# Fitting a helical minibinder to a carrier domain

A surface that mixes hydrophobic side chains with acidic ones poses a chemical problem: a binder must cover nonpolar groups while leaving nearby charges with water or a polar partner. The target here, a carrier domain-containing protein from Streptomycetaceae, presents such a surface to a minibinder of 73 residues.

Target sequence: MSPVQSILRSALTAKFEVPGSAIVPEASLESLGLDSLSLAELALILQEELGVKVEEHETAGSTTVGELSRVLLAKCATATAGAQ

Starting binder: SLSEKEKRAARKQIEVYKKIKKMAENRLSDDKKKLKNSKDDDERDYLKRKIRHTEKLIERLEELIEELREELA

Co-folded model of the target and the binder:
């Protein structure tokens, strides 16, 4: 259970009221009911919570939960390594 | 002090935040209209939460824009 995956899941459930059972790696963000504003907001939330830059295309509607999780993990790994 | 490349990136980022803020203002207007016409308690509660959420987003975007403007000043 990674902090990144917890933060992503928490944002989707708490901020956007996505049912937790719908949050599976293959689900696209648009399939979870997120519109263009929600996608932009999700990027902002993740950027603030994780301290990494999140680009608009990385939270596109066609992006899946699994893809987004991998992108965020990679960004956090790079940021943590720089902070040592 | 910011390089010219960094200043261009900051100005671009401000425009991105302004676009998101405009989208949020439009949703806020629509949701307030829906709330005014809604008679269902569950729908009203949902709309109130959504409106408060959108207001906080707008406030945060204004803060982010101001921070970048201060860096450019």
């Amino acid at each position: 259970m990674s902090p990144v995956q917890s933060i992503l899941r928490s944002a989707l459930t708490a901020k956007f009221e996505v049912p937790g059972s719908a949050i599976v790696p293959e689900a696209s963000l648009e399939s979870l009911g997120l519109d263009s504003l929600s996608l932009a907001e999700l990027a902002l939330i993740l950027q603030e919570e994780l301290g990494v830059k999140v680009e608009e295309h990385e939270t596109a509607g066609s992006t899946t939960v699994g893809e987004l999780s991998r992108v965020l993990l990679a960004k956090c790994a790079t940021a943590t390594a720089g902070a040592q | 002090s910011l390089s010219e490349k960094e200043k261009r990136a900051a100005r671009k980022q401000i425009e991105v935040y302004k676009k998101i803020k405009k989208m949020a203002e439009n949703r806020l207007s629509d949701d307030k209209k829906k709330l005014k016409n809604s008679k269902d308690d569950d729908e009203r509660d949902y709309l109130k939460r959504k409106i408060r959420h959108t207001e906080k987003l707008i406030e945060r975007l204004e803060e982010l824009i101001e921070e970048l403007r201060e860096e450019l000043a």

All structures and binding outcomes below are predicted, and none is measured.

Initially, binder helix 1 places I20 against target A40, M23 against target S36 and L37, and A24 against target L37. Its R27 reaches target D35, L37 and S38, and its Q13 hydrogen-bonds to target K53. On binder helix 2, L57 covers target L37 and E41, H53 hydrogen-bonds to that same glutamate, and R49 and R60 form salt bridges with target E17 and E48, respectively.

Every edit is made in the binder, and each design is compared with the parent sequence, the best one so far.

## 1. M23→Q, H53→E and L57→R

For M23→Q, H53→E and L57→R, the model expects binding to fall sharply. No reliable bound arrangement emerges. Two hydrophobic contacts with target L37 give way to polar side chains, and a carboxylate replaces the histidine bonded to target E41. Lost packing and charge repulsion are both plausible causes.

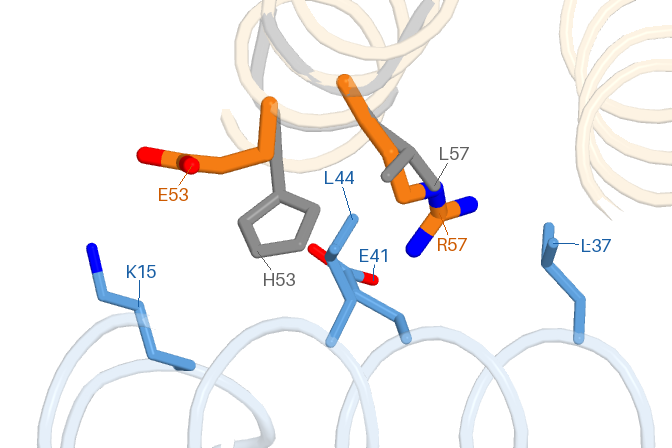
L57→R and H53→E are laid onto the parent pose near target K15, L37, E41 and L44, with old side chains gray, new ones orange and target residues blue. In every panel, a dashed line is a polar contact in that particular model; the text counts only contacts that most of the models share.

## 2. R49→K and R60→Y

Under R49→K and R60→Y, predicted affinity moves downward. The salt bridge from position 49 to target E17 disappears, while Y60 replaces the bridge to target E48 with a hydrogen bond and packing. Losing both ion pairs may be the cost, but the edits cannot be judged separately.

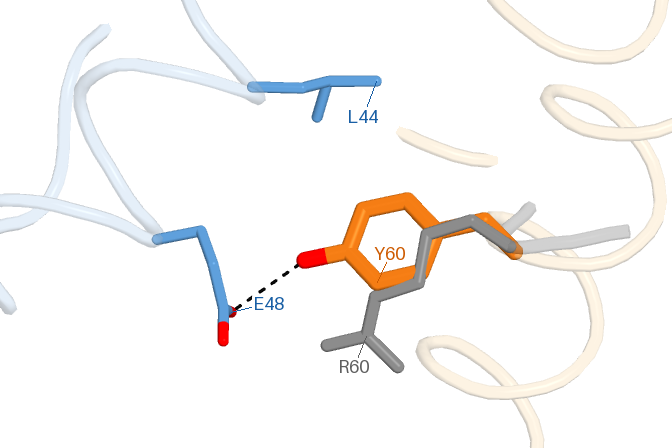
R60→Y is shown beside target L44 and E48.

## 3. I20→F and M23→V

Carrying I20→F and M23→V, the binder is expected to attach far less firmly. Its placement becomes uncertain. Phenylalanine adds bulk where isoleucine meets target A40, and valine lacks methionine's reach toward target S36 and L37, so either could spoil the fit.

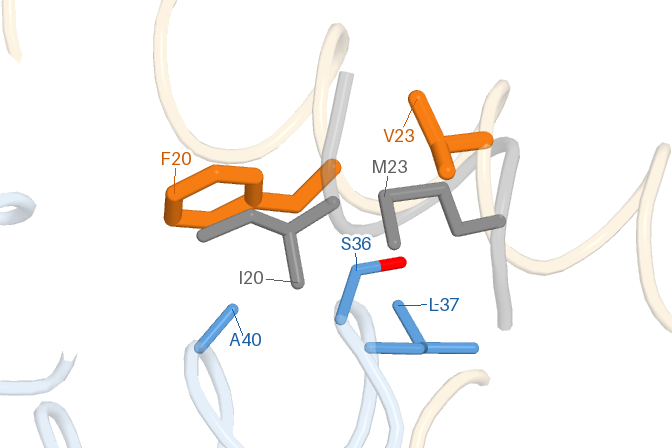
I20→F and M23→V appear with target S36, L37 and A40.

## 4. E63→R

E63→R is likely a wash for predicted binding. Neither side chain makes lasting contact with the target, which probably explains why reversing the charge matters so little. The edit is not kept.

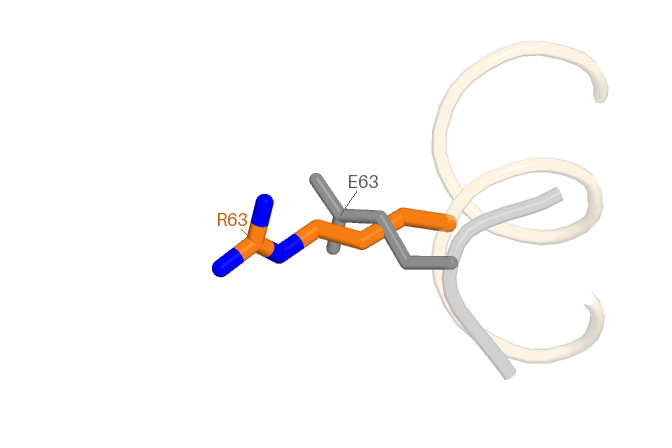
E63→R is shown with no target residue near enough to draw.

## 5. A24→L and R49→H

With A24→L and R49→H, computed binding weakens relative to the parent sequence. The binder sits differently: whereas A24 rests on target L37, L24 only grazes target A40, and H49 does not maintain the link to target E17. The larger leucine may force this shift, although it is not tested alone.

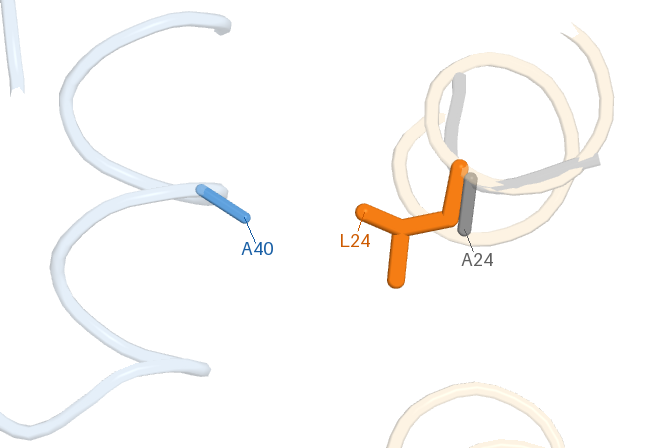
A24→L is shown near target A40, with the old binder laid onto the new pose.

## 6. R60→H

For R60→H, the model expects binding to rise. Arginine's salt bridge with target E48 gives way to a histidine that both hydrogen-bonds to the glutamate and lies against it. Tyrosine makes the same kinds of contact in design 2, so these alone may not explain the gain; the compact ring perhaps fits better. H60 enters the parent sequence.

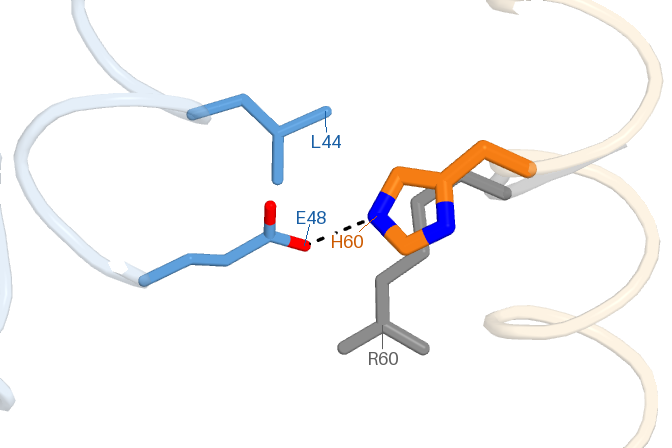
R60→H is shown beside target L44 and E48.

## 7. M23→R, R49→Q and H60→Q

Under M23→R, R49→Q and H60→Q, modelled affinity moves steeply downward. The complex cannot be placed with confidence. The edits put a charge where methionine covers target S36 and L37, remove the charge facing target E17 and take the ring away from target E48. Any of these could contribute.

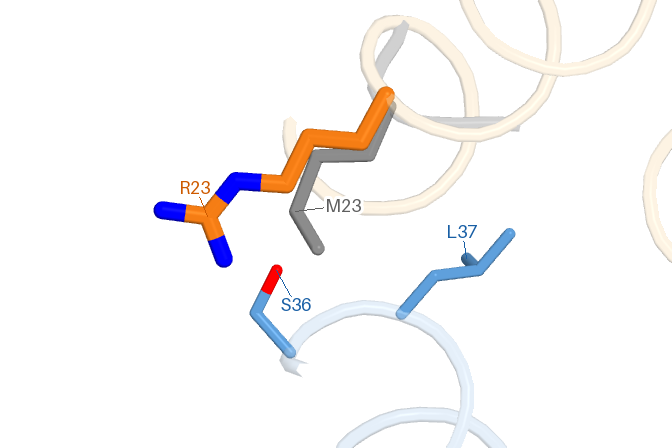
M23→R is laid onto the parent pose beside target S36 and L37.

## 8. R27→S, R49→K and L64→I

Carrying R27→S, R49→K and L64→I, the binder is predicted to hold much less firmly. S27 loses the salt bridge to target D35 and scarcely reaches target L37. I64 gives up leucine's packing against target L44 and merely brushes target E48. Because K49 keeps the bridge to target E17 here, suspicion falls mainly on positions 27 and 64.

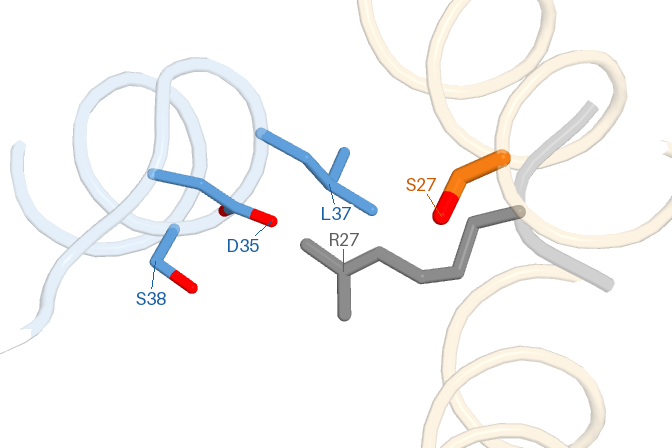
R27→S appears with target D35, L37 and S38.

## 9. A24→I, R49→Y and L64→W

Together, A24→I, R49→Y and L64→W are likely a major setback for predicted binding. No dependable pose is found. Larger side chains may crowd target L37 and L44, and tyrosine cannot reproduce arginine's ion pair with target E17.

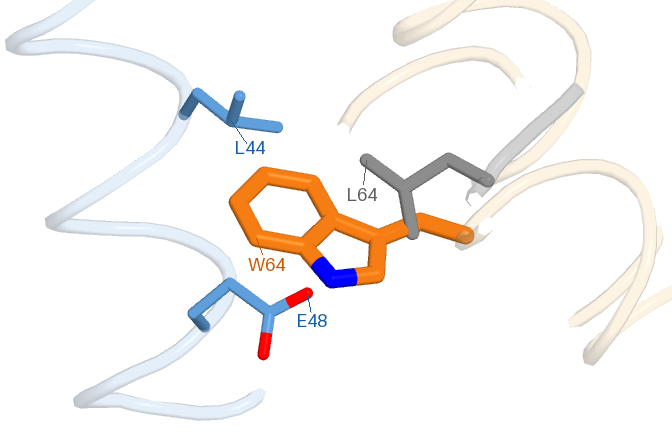
L64→W is shown near target L44 and E48.

## 10. Y17→D, K19→R and T54→I

With Y17→D, K19→R and T54→I, computed binding improves on the parent sequence. Where K19 only skims target E56, R19 forms a salt bridge, perhaps through its longer reach. Binder position 17 stays marginal, brushing target L44 but no longer Q47, while binder Q13 gains a hydrogen bond to target Q47. Binder position 54 has no persistent contact before or after.

The new polar links plausibly explain the gain, though no edit is isolated. All three are carried forward.

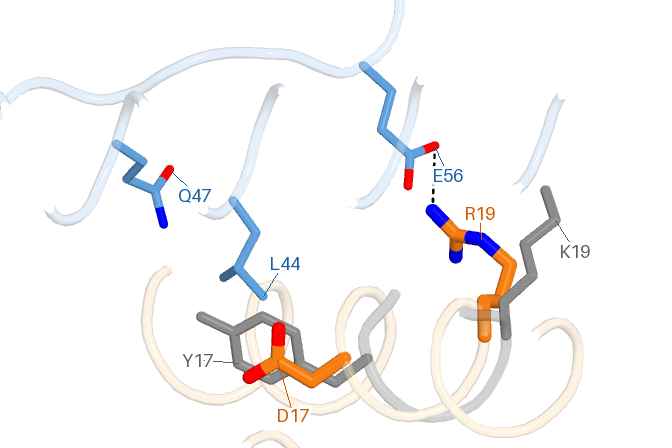
Y17→D and K19→R appear with target L44, Q47 and E56.

## 11. K33→T

For K33→T, the model expects binding to hold about level. Neither residue steadily engages the target, consistent with a position outside the interface. The parent sequence retains K33.

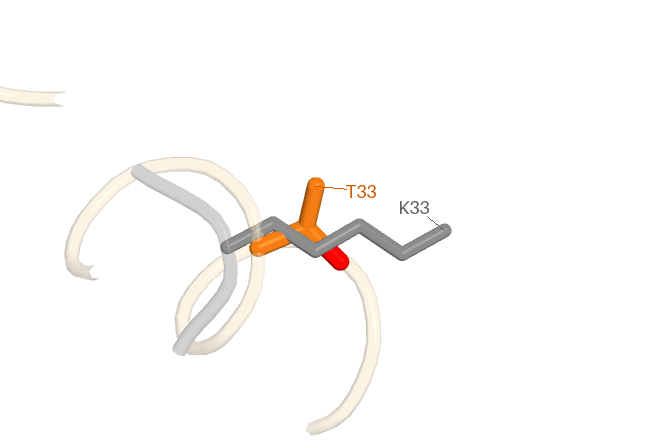
K33→T is shown with no target residue within drawing range.

## 12. I20→F

Under I20→F, predicted affinity drops steeply. Isoleucine sits against target A40, whereas the phenylalanine variant has no well-defined placement. This isolates one edit from design 3 and shows that it is damaging by itself, presumably because the broad, rigid ring is the wrong shape for this space.

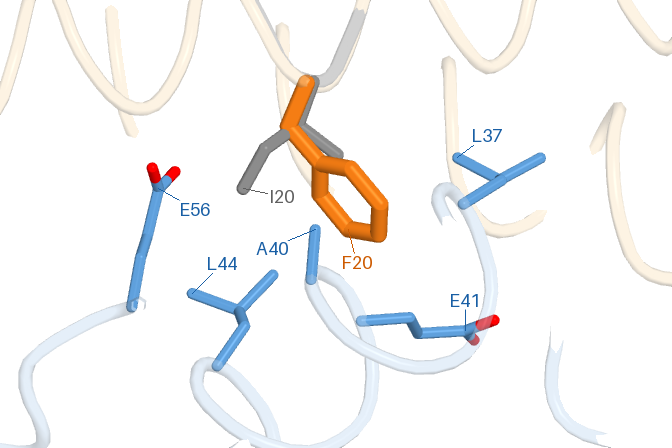
I20→F is laid onto the parent pose among target L37, A40, E41, L44 and E56.

## 13. V16→I and R27→K

Carrying V16→I and R27→K, the binder is expected to attach more firmly. I16 makes a light contact with target K53 that valine lacks. K27 gives up the salt bridge to target D35 but still leans on target L37, which binder I54 now contacts too.

Fuller coverage of that leucine may outweigh the lost ion pair, since an exposed salt bridge competes with water and often contributes little. Both edits join the parent sequence, with their separate shares unknown.

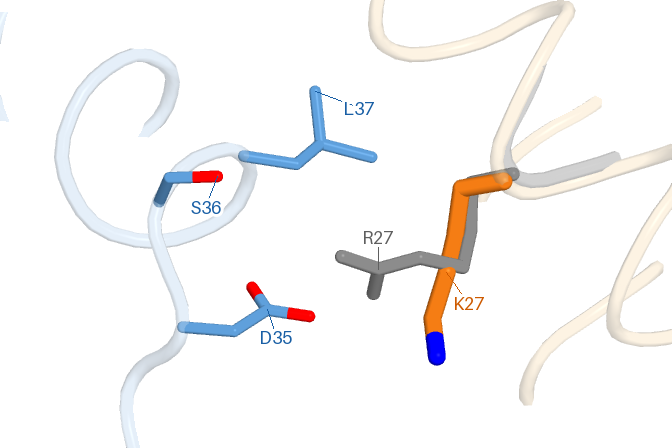
R27→K appears with target D35, S36 and L37.

## 14. I20→F, Y46→K and H60→R

The combination of I20→F, Y46→K and H60→R is predicted to be a large setback. F20 now touches target L37, A40, E41 and L44, R60 returns to a salt bridge with target E48, and position 46 remains without a stable contact. Elsewhere, binder Q13, R49 and H53 lose their respective links to target Q47, E17 and K15.

Given design 12, the ring probably makes its contacts at the expense of the wider fit. The design also undoes the favorable edit of design 6.

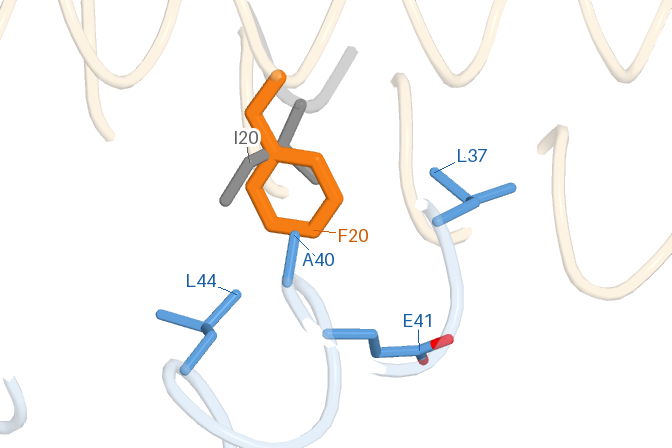
I20→F is shown among target L37, A40, E41 and L44.

## 15. L57→K

With L57→K, computed binding is far weaker than for the parent sequence. Leucine lies across target L37 and E41, and with lysine the model settles on no clear complex. Although a positive charge might seem suited to that glutamate, the cost of removing water from it probably exceeds any attraction.

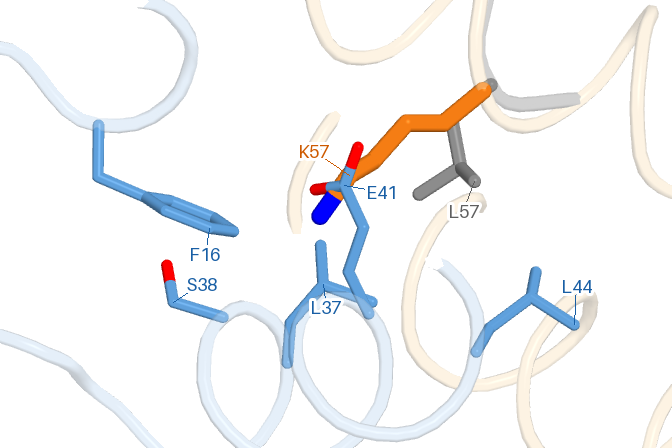
L57→K is laid onto the parent pose near target F16, L37, S38, E41 and L44.

## 16. I20→A and R49→Y

For I20→A and R49→Y, the model expects binding to fall greatly. The bound geometry is again uncertain. Alanine may leave a gap over target A40, while tyrosine removes the charge paired with target E17. The two effects are not separated.

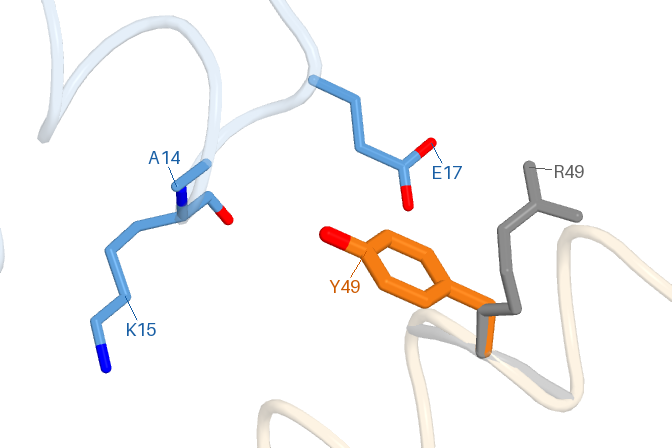
R49→Y is laid onto the parent pose near target A14, K15 and E17.

## 17. Q13→H

Under Q13→H, modelled affinity moves downward. Glutamine hydrogen-bonds to target Q47 and K53, whereas histidine makes only glancing contact with the former. A flexible amide, able to donate and accept at once, seems better suited to this pair. Binder K27 gains a salt bridge to target D35, but this does not make up the loss.

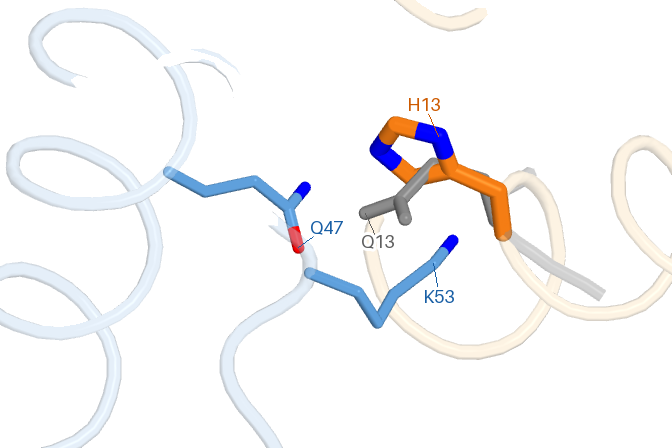
Q13→H appears with target Q47 and K53.

## 18. A24→Y and H60→Y

Carrying A24→Y and H60→Y, the binder is predicted to attach much less firmly. No trustworthy arrangement results. Tyrosine may be too large for the space where alanine meets target L37, and the edit facing target E48 could add to the damage.

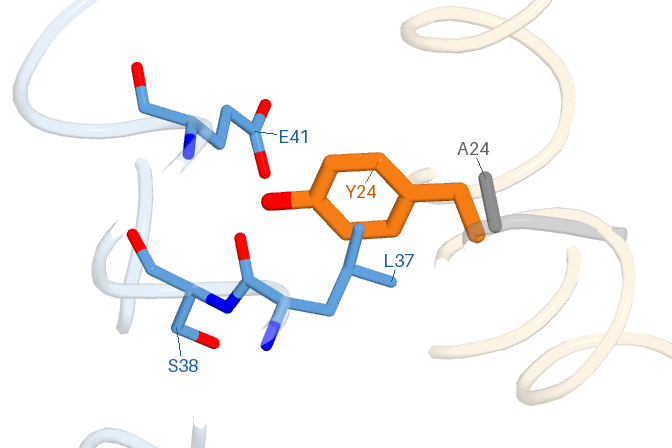
A24→Y is laid onto the parent pose beside target L37, S38 and E41.

## 19. L57→A

L57→A is likely a severe setback for computed binding. With the side chain that covers target L37 and E41 cut to a methyl group, the binder has no reliable placement. Alanine adds no charge, so this result and design 15 together suggest that the position needs hydrophobic bulk.

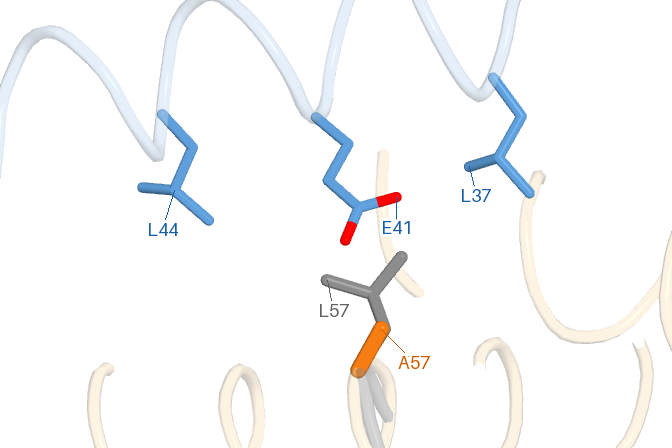
L57→A is laid onto the parent pose near target L37, E41 and L44.

## The resulting binder

Design 13 is the best overall and is predicted to bind far better than the start. It carries V16→I, Y17→D, K19→R, R27→K, T54→I and R60→H, and its interface is modelled with confidence.

Final sequence: SLSEKEKRAARKQIEIDKRIKKMAENKLSDDKKKLKNSKDDDERDYLKRKIRHIEKLIEHLEELIEELREELA

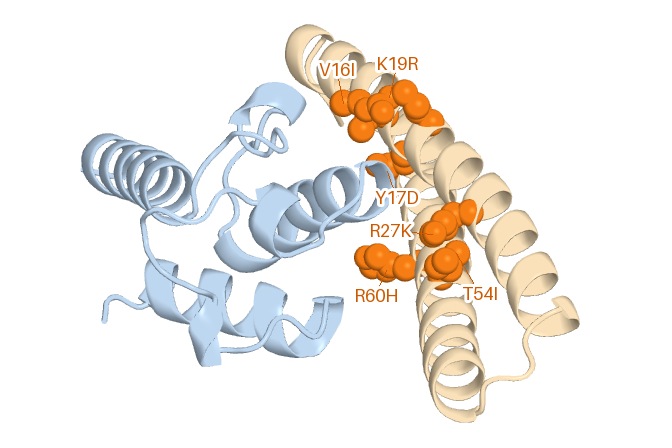
The final complex shows the target in pale blue and the binder in pale orange, with side chains that differ from the start as orange spheres.

## What this target wants from a binder

The predictions favor a closely fitted hydrophobic center. Binder M23, A24, K27, I54 and L57 surround target L37, while binder I20 meets target A40 and binder L64 meets target L44. Single edits support leucine over lysine or alanine at 57, and isoleucine over phenylalanine at 20. Support for methionine at 23, a small residue at 24, a long side chain at 27 and leucine at 64 comes only from combined edits.

Around this center, they favor matched polar partners. Binder Q13 is preferred to histidine beside target Q47 and K53, and binder H60 to arginine beside target E48. The best design also pairs binder R19 with target E56, binder R49 with target E17 and binder H53 with target E41 and K15, although none of these is tested alone. A salt bridge to target D35 appears dispensable.

The predictions argue against placing charge at binder position 57 and probably 23, trimming the central aliphatic side chains, or adding bulk at 20 and probably 24. An extra contact or salt bridge seems worthwhile only when the surrounding fit survives.